# Fitting an antibody to a bacterial cold-shock domain

The surface this antibody Fv covers is mostly β-strand, with exposed phenylalanines beside charged side chains and loops. It belongs to a bacterial CSD domain-containing protein, and the sequence shown may be one domain of it.

Target: MNQGTIKRIFRDKGFGFIAADDGREVFFHRSELIGVEMEALSEGDSLTFEVIKGQKGPQAAKIKKT

Starting design: VH: QVQLQQSGAEVKKPGSSVKVSCKASGGTDSMNVISWVRQAPGQGLEWMGGILPFLDETNYAQKFQGRVTITADESTSTAYMELSSLRSEDTAVYYCAQRNIPGTYSEYWGKGTLVTVSS VL: SYVLTQPPSASGTPGQRVAISCSGSNSNSGGFAAHWYQQLPGAAPKLLIYSNDFRASGVPDRFSGSNSGTSASLAISRLQSEDEADYYCAAKDLSIDVTVFGGGTKVTVL

Structure prediction before any mutation:
């Protein structure tokens, strides 16, 4: 299970980037959020997630706010 | 795939300005990031700045702040980089590069535009 | 003033493995993700590796990347004469397109 913080949200487009604790920047889409709406997220919020390799490269999945 | 067509080589005098264009074709992704990177003869790559056209948001390397202006015209899929107060050390090949947001990391580079600054 | 440091050169014979290091010099960073570019003589740079270890489309699997947090490495296995080029590491903020390049490493195939 990976951890990181929200680096940036493109709220109108429904996606953002996580600054993962390992130094990576990981894309996320709102469809992978669990238990929280995109509108309730802020830059700097802590998340847990899994990293999967999608067609668009590495993506966060099963994303939960901590 | 995306192709980036850059404007032709230029010879400029010290103190003048240059504006290099970069036209994208073949892509369908509207969330593109355009960056400008230069390379002086025999030297490494130097990032100058970039633009997120869908937000009209620009970021510049500190070294170029105040001398560089990056713009984009989404209707023509063209980005521009203008460098003012040219000096001989600005002689370089100027590349544009395009990548998409979000996550899939695809990146395309123009062939470069030689700008020569000489008296 | 973030700086990425690469060795100026590396060399190998065909079939060997060559590795290129890339170190960050800013003491208040937790780490960085490395992106790697190849520049063949006379050509524009080409993306090889992004986010430490993901190969760009069309890049052979003999190119691989790794990162220990503050030091990244590009490895070229089964070195071929066509790999003779300059290689650059970069740190990027993908959300706003801020980039820092390393100084580059010239790889020579002997």
């Amino acid at each position: 299970m990976n951890q990181g913080t929200i680096k940036r949200i493109f709220r109108d487009k429904g996606f953002g980037f996580i600054a993962a604790d390992d130094g990576r920047e990981v894309f996320f889409h709102r469809s992978e959020l669990i238990g929280v709406e995109m509108e309730a997220l802020s830059e700097g919020d802590s998340l847990t997630f899994e990293v999967i390799k999608g067609q668009k490269g590495p993506q966060a999945a099963k994303i939960k706010k901590t | 795939q995306v192709q980036l067509q850059q404007s032709g080589a230029e010879v400029k005098k010290p103190g003048s300005s240059v504006k290099v264009s970069c036209k994208a074709s073949g892509g369908t992704d509207s969330m593109n990031v355009i960056s400008w990177v230069r390379q002086a003869p025999g030297q490494g790559l130097e990032w100058m700045g970039g633009i997120l056209p869908f937000l009209d948001e620009t970021n510049y390397a500190q070294k170029f702040q105040g001398r560089v202006t990056i713009t984009a015209d989404e209707s023509t899929s063209t980005a521009y980089m203008e460098l003012s107060s040219l000096r001989s050390e600005d002689t370089a090949v100027y590349y544009c590069a395009q990548r998409n947001i979000p996550g899939t990391y695809s990146e395309y580079w123009g062939k470069g535009t030689l700008v020569t600054v000489s008296s | 003033s973030y700086v990425l440091t690469q060795p100026p050169s590396a060399s190998g014979t065909p079939g060997q493995r060559v590795a290129i290091s890339c170190s960050g010099s800013n003491s208040n960073s937790g780490g960085f993700a490395a992106h790697w570019y190849q520049q063949l003589p006379g050509a524009a740079p080409k993306l090889l590796i992004y986010s430490n270890d993901f190969r760009a489309s069309g890049v052979p699997d003999r190119f691989s990347g790794s990162n220990s947090g503050t030091s990244a490495s590009l490895a070229i296995s089964r070195l071929q004469s066509e790999d003779e080029a300059d290689y650059y590491c970069a740190a990027k903020d993908l959300s706003i397109d801020v980039t820092v390049f390393g100084g580059g490493t010239k790889v020579t195939v002997l």

All structures and outcomes here are computed predictions, untested by experiment. Binder residues are marked VH or VL, and numbering is sequential along each chain. Each variant is made from and compared with the current lead, initially the starting design.

## VH I101E and VL F32M

What follows from glutamate in CDR-H3 and methionine in CDR-L1?

The result is a predicted loss. VH I101 rests on target F15 and F17, while VL F32 only grazes target G23. The variant has no reliable placement, plausibly because a charge is costly against aromatic rings, though either mutation could be responsible.

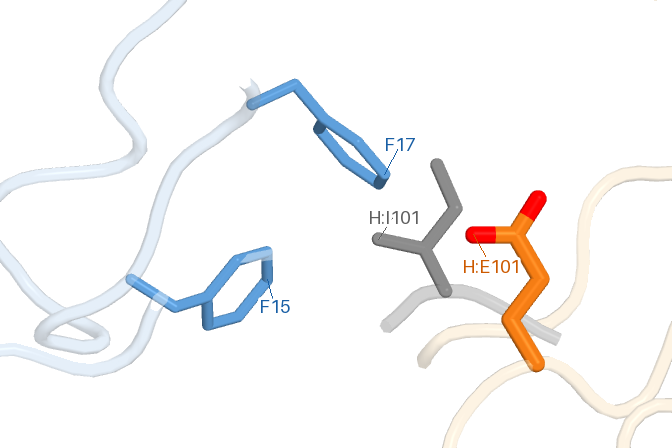
VH I101E beside target F15 and F17, with the old side chain gray, the new one orange and target residues blue. The close-ups each come from a single predicted structure, whose polar contacts are dashed; the text goes by what most predictions agree on, which may be fewer bonds.

## VH T104Y and VL I96Q

How do tyrosine in CDR-H3 and glutamine in CDR-L3 fare?

They bring a predicted loss. In the current lead, VH T104 lies against target K56 and VL I96 against target R8. Added bulk or polarity may disturb packing along these long side chains, but the new contacts are uncertain.

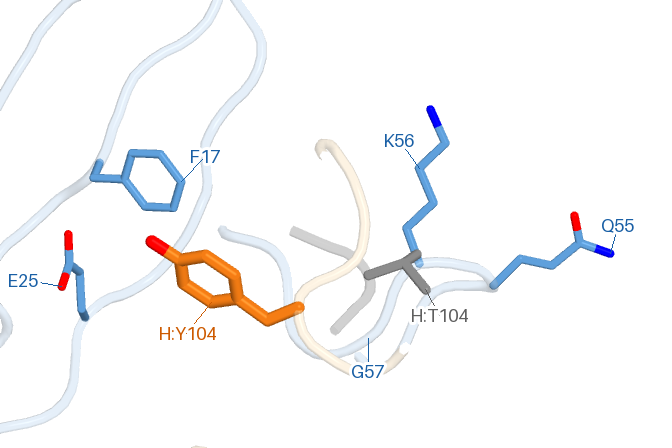
VH T104Y with target F17, E25 and K56.

## VH D29F

What does replacing a CDR-H1 aspartate with phenylalanine do?

This mutation alone gives a predicted loss. VH D29 has no steady target contact and the variant cannot be placed with confidence, so contacts do not explain the result.

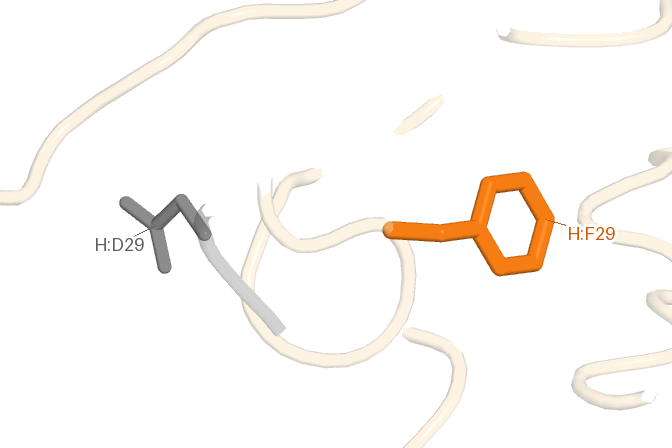
VH D29F, with no target residue close enough to draw.

## VH I101V and VL I96Q

What happens with valine in CDR-H3 and glutamine in CDR-L3?

A predicted loss follows, with no dependable pose. Valine offers one carbon fewer to target F15 and F17, and glutamine replaces a hydrophobic neighbor of target R8. Both variants containing VL I96Q lose ground, but neither isolates it.

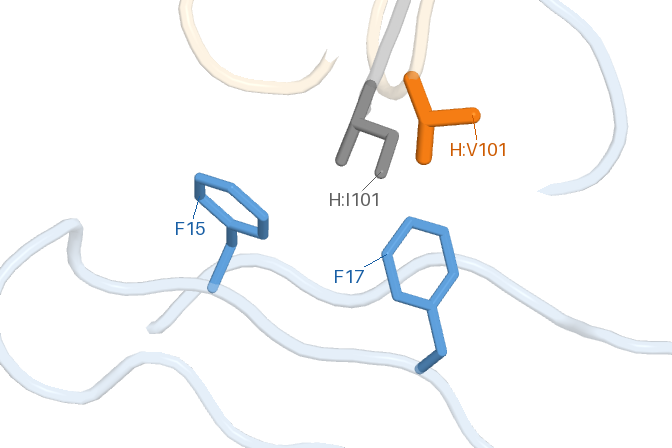
VH I101V beside target F15 and F17.

## VL S51V and VL D53G

How does CDR-L2 respond to valine and glycine?

The pair yields a predicted loss. VL S51 only brushes target R24, whereas VL D53 forms a salt bridge with it. Glycine cannot keep that bridge, a possible cause, although the variant's position is unresolved.

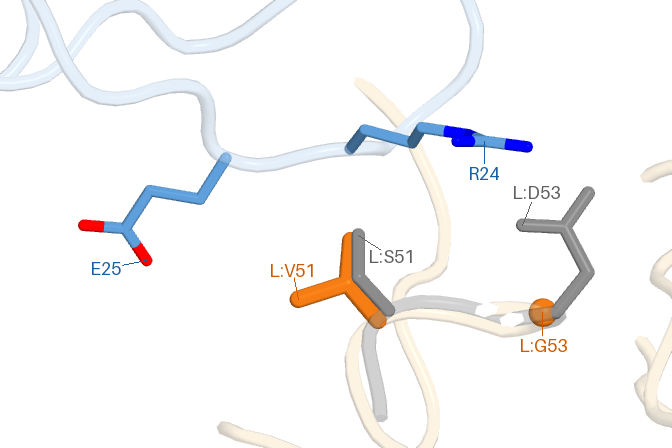
VL S51V and D53G with target R24 and E25.

## VH L55Q and VL A33H

Do glutamine in CDR-H2 and histidine in CDR-L1 help or hurt?

Together they produce a predicted loss. VH L55 sits against target F10 and VL A33 against target R24. Glutamine may suit the ring less well, or histidine may crowd the arginine; there is no trustworthy pose to decide between them.

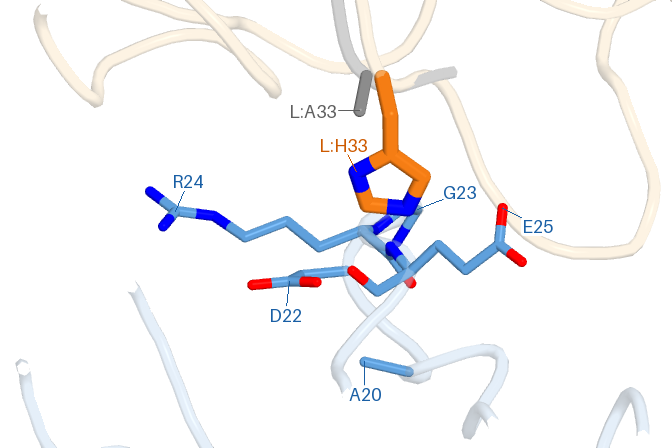
VL A33H near target D22, G23 and R24.

## VH P102V and VL F32S

What comes of valine in CDR-H3 with serine in CDR-L1?

The outcome is a predicted loss, with uncertain docking. VH P102 touches target F15 and F27, and its ring may also hold the loop in shape. VL F32 hardly reaches target G23, but its replacement could still matter.

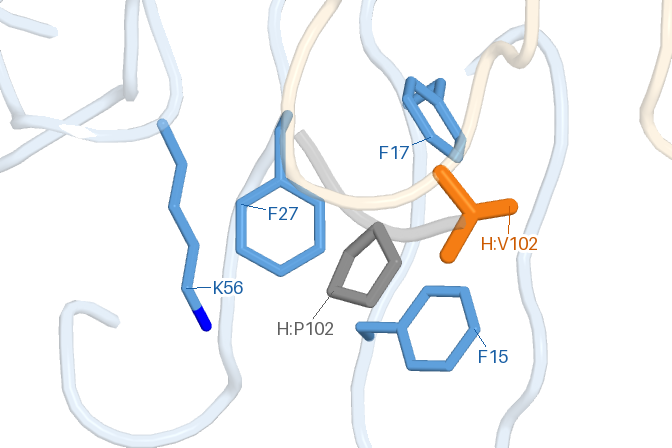
VH P102V with target F15, F17, F27 and K56.

## VH T104V and VL I96D

Where do valine in CDR-H3 and aspartate in CDR-L3 leave the design?

It shows a predicted loss. Valine removes a hydroxyl from the residue touching target K56. Aspartate could in principle pair with target R8, but it gives up isoleucine's packing there, and no convincing pose supports such a bridge.

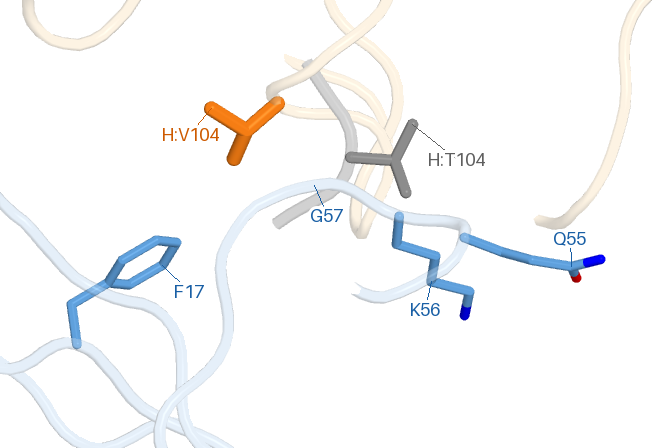
VH T104V near target F17, Q55 and K56.

## VH M31Y and VL G31K

What is the effect of tyrosine in CDR-H1 and lysine in CDR-L1?

A predicted gain makes this variant the current lead. VH Y31 keeps methionine's contacts with target K13 and F15, while VL K31 reaches target D22 from a position that had no steady contact. Aromatic packing and a positive charge near an acidic loop may both help.

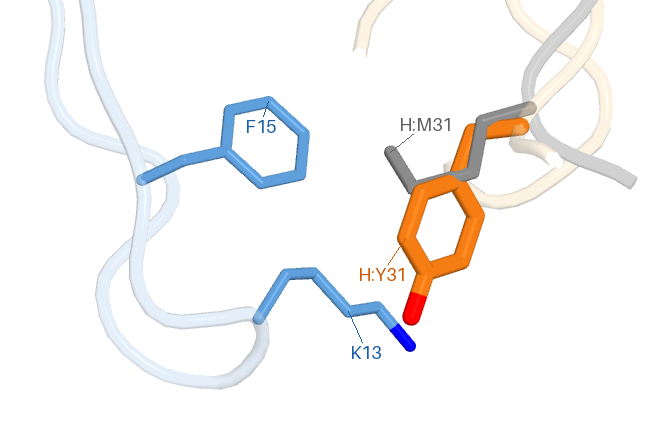
VH M31Y beside target K13 and F15.

## VL D53S and VL L94I

How do serine in CDR-L2 and isoleucine in CDR-L3 compare with the current lead?

The predicted loss is large. Serine forfeits the salt bridge to target R24. VL L94 lies against target E25 and hydrogen-bonds to it through the backbone, an arrangement that β-branched isoleucine might distort. The new contacts cannot be assigned.

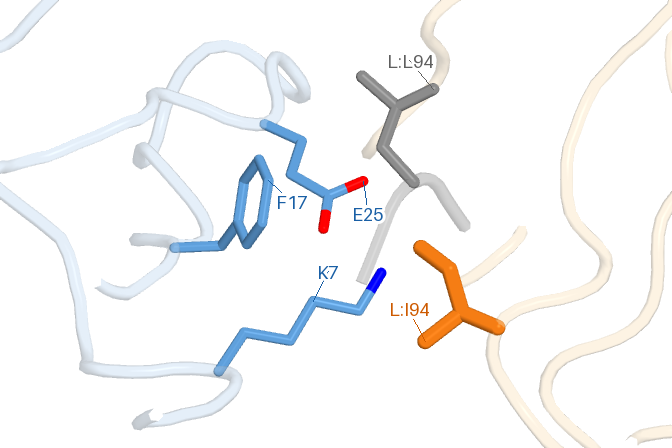
VL L94I with target K7, F17 and E25.

## VH D29F and VH I101L

What results from phenylalanine in CDR-H1 plus leucine in CDR-H3?

This combination is a predicted loss and lacks a settled pose. Leucine reshapes the hydrophobic side chain facing target F15 and F17. However, VH D29F is unfavorable by itself in the starting design, so leucine need not be at fault.

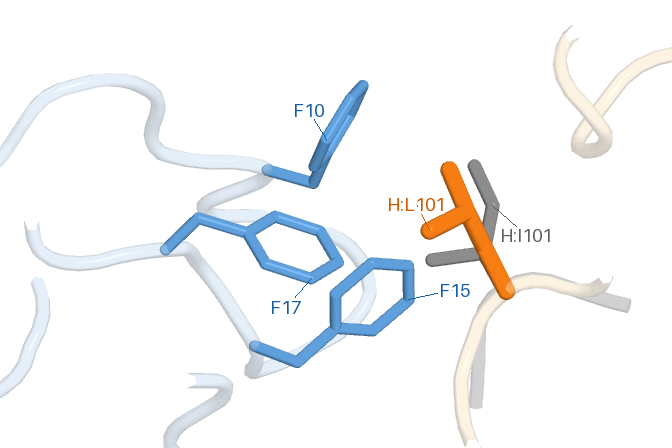
VH I101L near target F10, F15 and F17.

## VL F54Y and VL L94P

What do tyrosine in CDR-L2 and proline in CDR-L3 change?

They cause a large predicted loss. VL F54 covers target K53, G57 and P58, where tyrosine adds a hydroxyl to accommodate. Proline restricts the backbone and lacks an amide hydrogen, which may upset the bond from VL L94 to target E25. Without a reliable pose, both remain inferences.

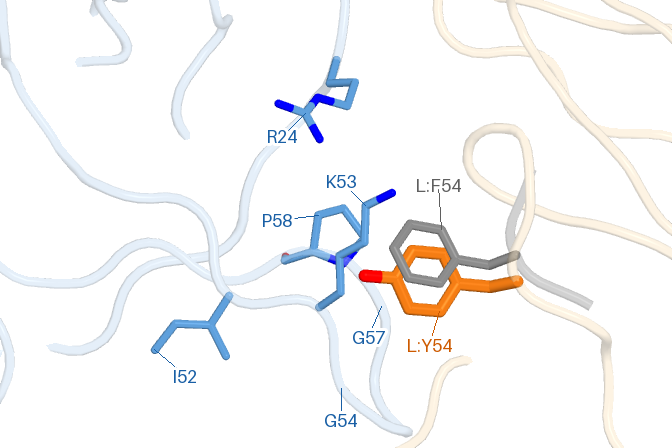
VL F54Y beside target K53, G57 and P58.

## VH R99D and VH I101L

How does CDR-H3 fare with aspartate and leucine?

The predicted gain is large, and both mutations join the current lead. VH L101 keeps the contacts with target F15 and F17, while neither residue at VH 99 steadily touches the target. VH P102 adds packing against target F17 and E25, and VH T104 hydrogen-bonds to that glutamate. Meanwhile, VH Y31 leaves target F15 and VH L55 leaves target F10.

The charge reversal may reposition the loop, but its share cannot be separated from leucine's.

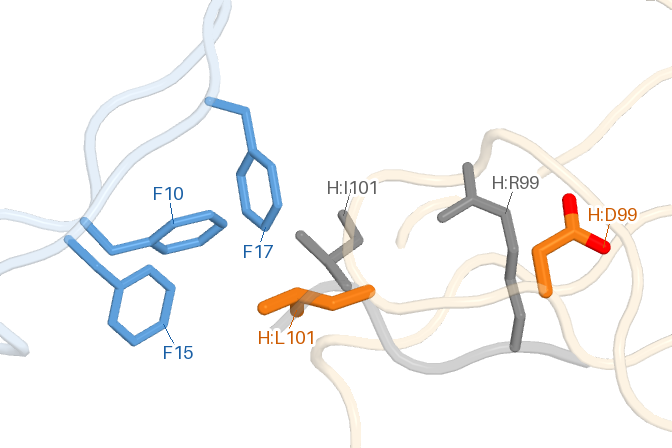
VH R99D and I101L with target F10, F15 and F17.

## VL Y50S and VL D53W

What follows from serine in the framework and tryptophan in CDR-L2?

A large predicted loss results. In the current lead, VL Y50 rests on target K56 and hydrogen-bonds to its backbone, while VL D53 now pairs with target K53. Neither replacement keeps a steady contact, which probably explains the decline.

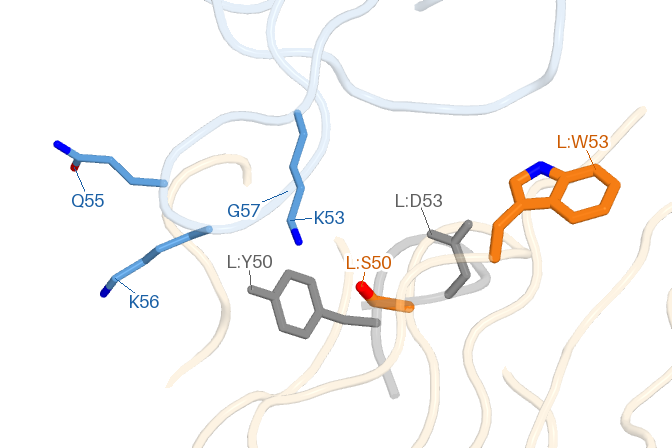
VL Y50S and D53W near target K53 and K56.

## VL F54W

What does a larger aromatic ring do in CDR-L2?

It delivers a predicted gain and is carried forward. Tryptophan covers target K53, G57 and P58 as phenylalanine does, perhaps more fully. Elsewhere, VH Y31 gains a hydrogen bond to target K13, VH N100 gains one to the target K56 backbone, and VH L55 returns to target F10. In exchange, VH T104 loses its hydrogen bond to target E25, and VL Y50 and S51 stop packing against target K56 and P58, respectively.

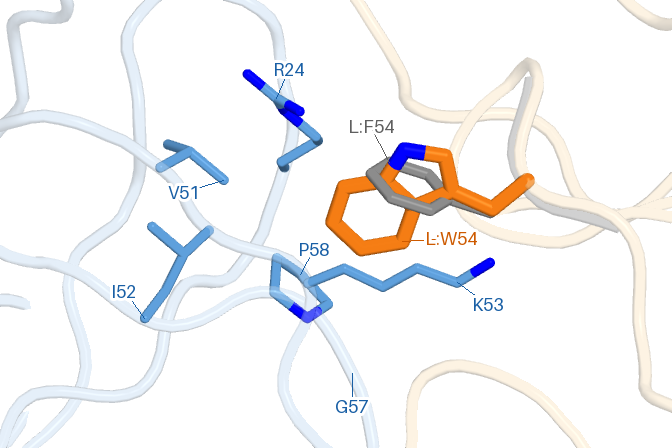
VL F54W beside target K53, G57 and P58.

## What this target wants from a binder

The best design carries VH M31Y, R99D and I101L with VL G31K and F54W. It is a large predicted gain over the start, with a confidently modelled interface.

Final design: VH: QVQLQQSGAEVKKPGSSVKVSCKASGGTDSYNVISWVRQAPGQGLEWMGGILPFLDETNYAQKFQGRVTITADESTSTAYMELSSLRSEDTAVYYCAQDNLPGTYSEYWGKGTLVTVSS VL: SYVLTQPPSASGTPGQRVAISCSGSNSNSGKFAAHWYQQLPGAAPKLLIYSNDWRASGVPDRFSGSNSGTSASLAISRLQSEDEADYYCAAKDLSIDVTVFGGGTKVTVL

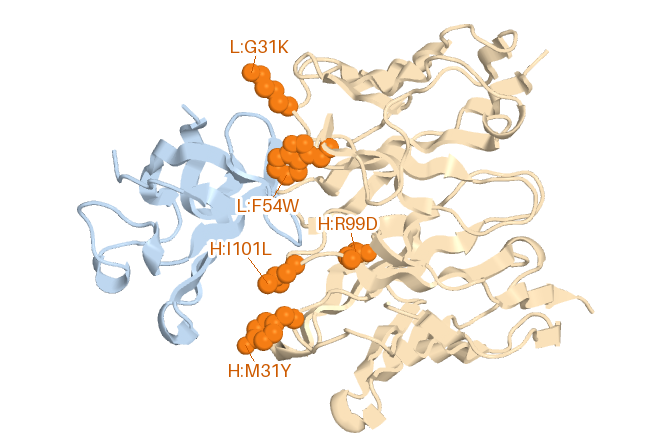
The final complex, with the target pale blue, the binder pale orange and side chains that differ from the start as orange spheres.

The predictions favor hydrophobic cover for the target's phenylalanines: VH F54 and L55 on target F10, VH Y31 on target F15, and VH L101 and P102 on target F17. A broad aromatic at VL 54 suits target K53, G57 and P58, and tryptophan there is the only gain traced to a single mutation.

Around these patches, they favor complementary charges: VH E57 with target R8, VL K92 with target E25, and VL D97 with target K7. VH N100 and Y105 supply hydrogen bonds to the backbone of the target's K56–G57 loop. VL K31 reaches target D22, small VL A33 fits against target R24, and VL L94 packs against target A19 and E25.

They disfavor phenylalanine at VH 29. With less certainty, because the mutations come in pairs, they also argue against polar replacements at VH 55, VH 101 and VL 96, and against replacing VH P102, VH T104, VL Y50, VL D53 or VL L94.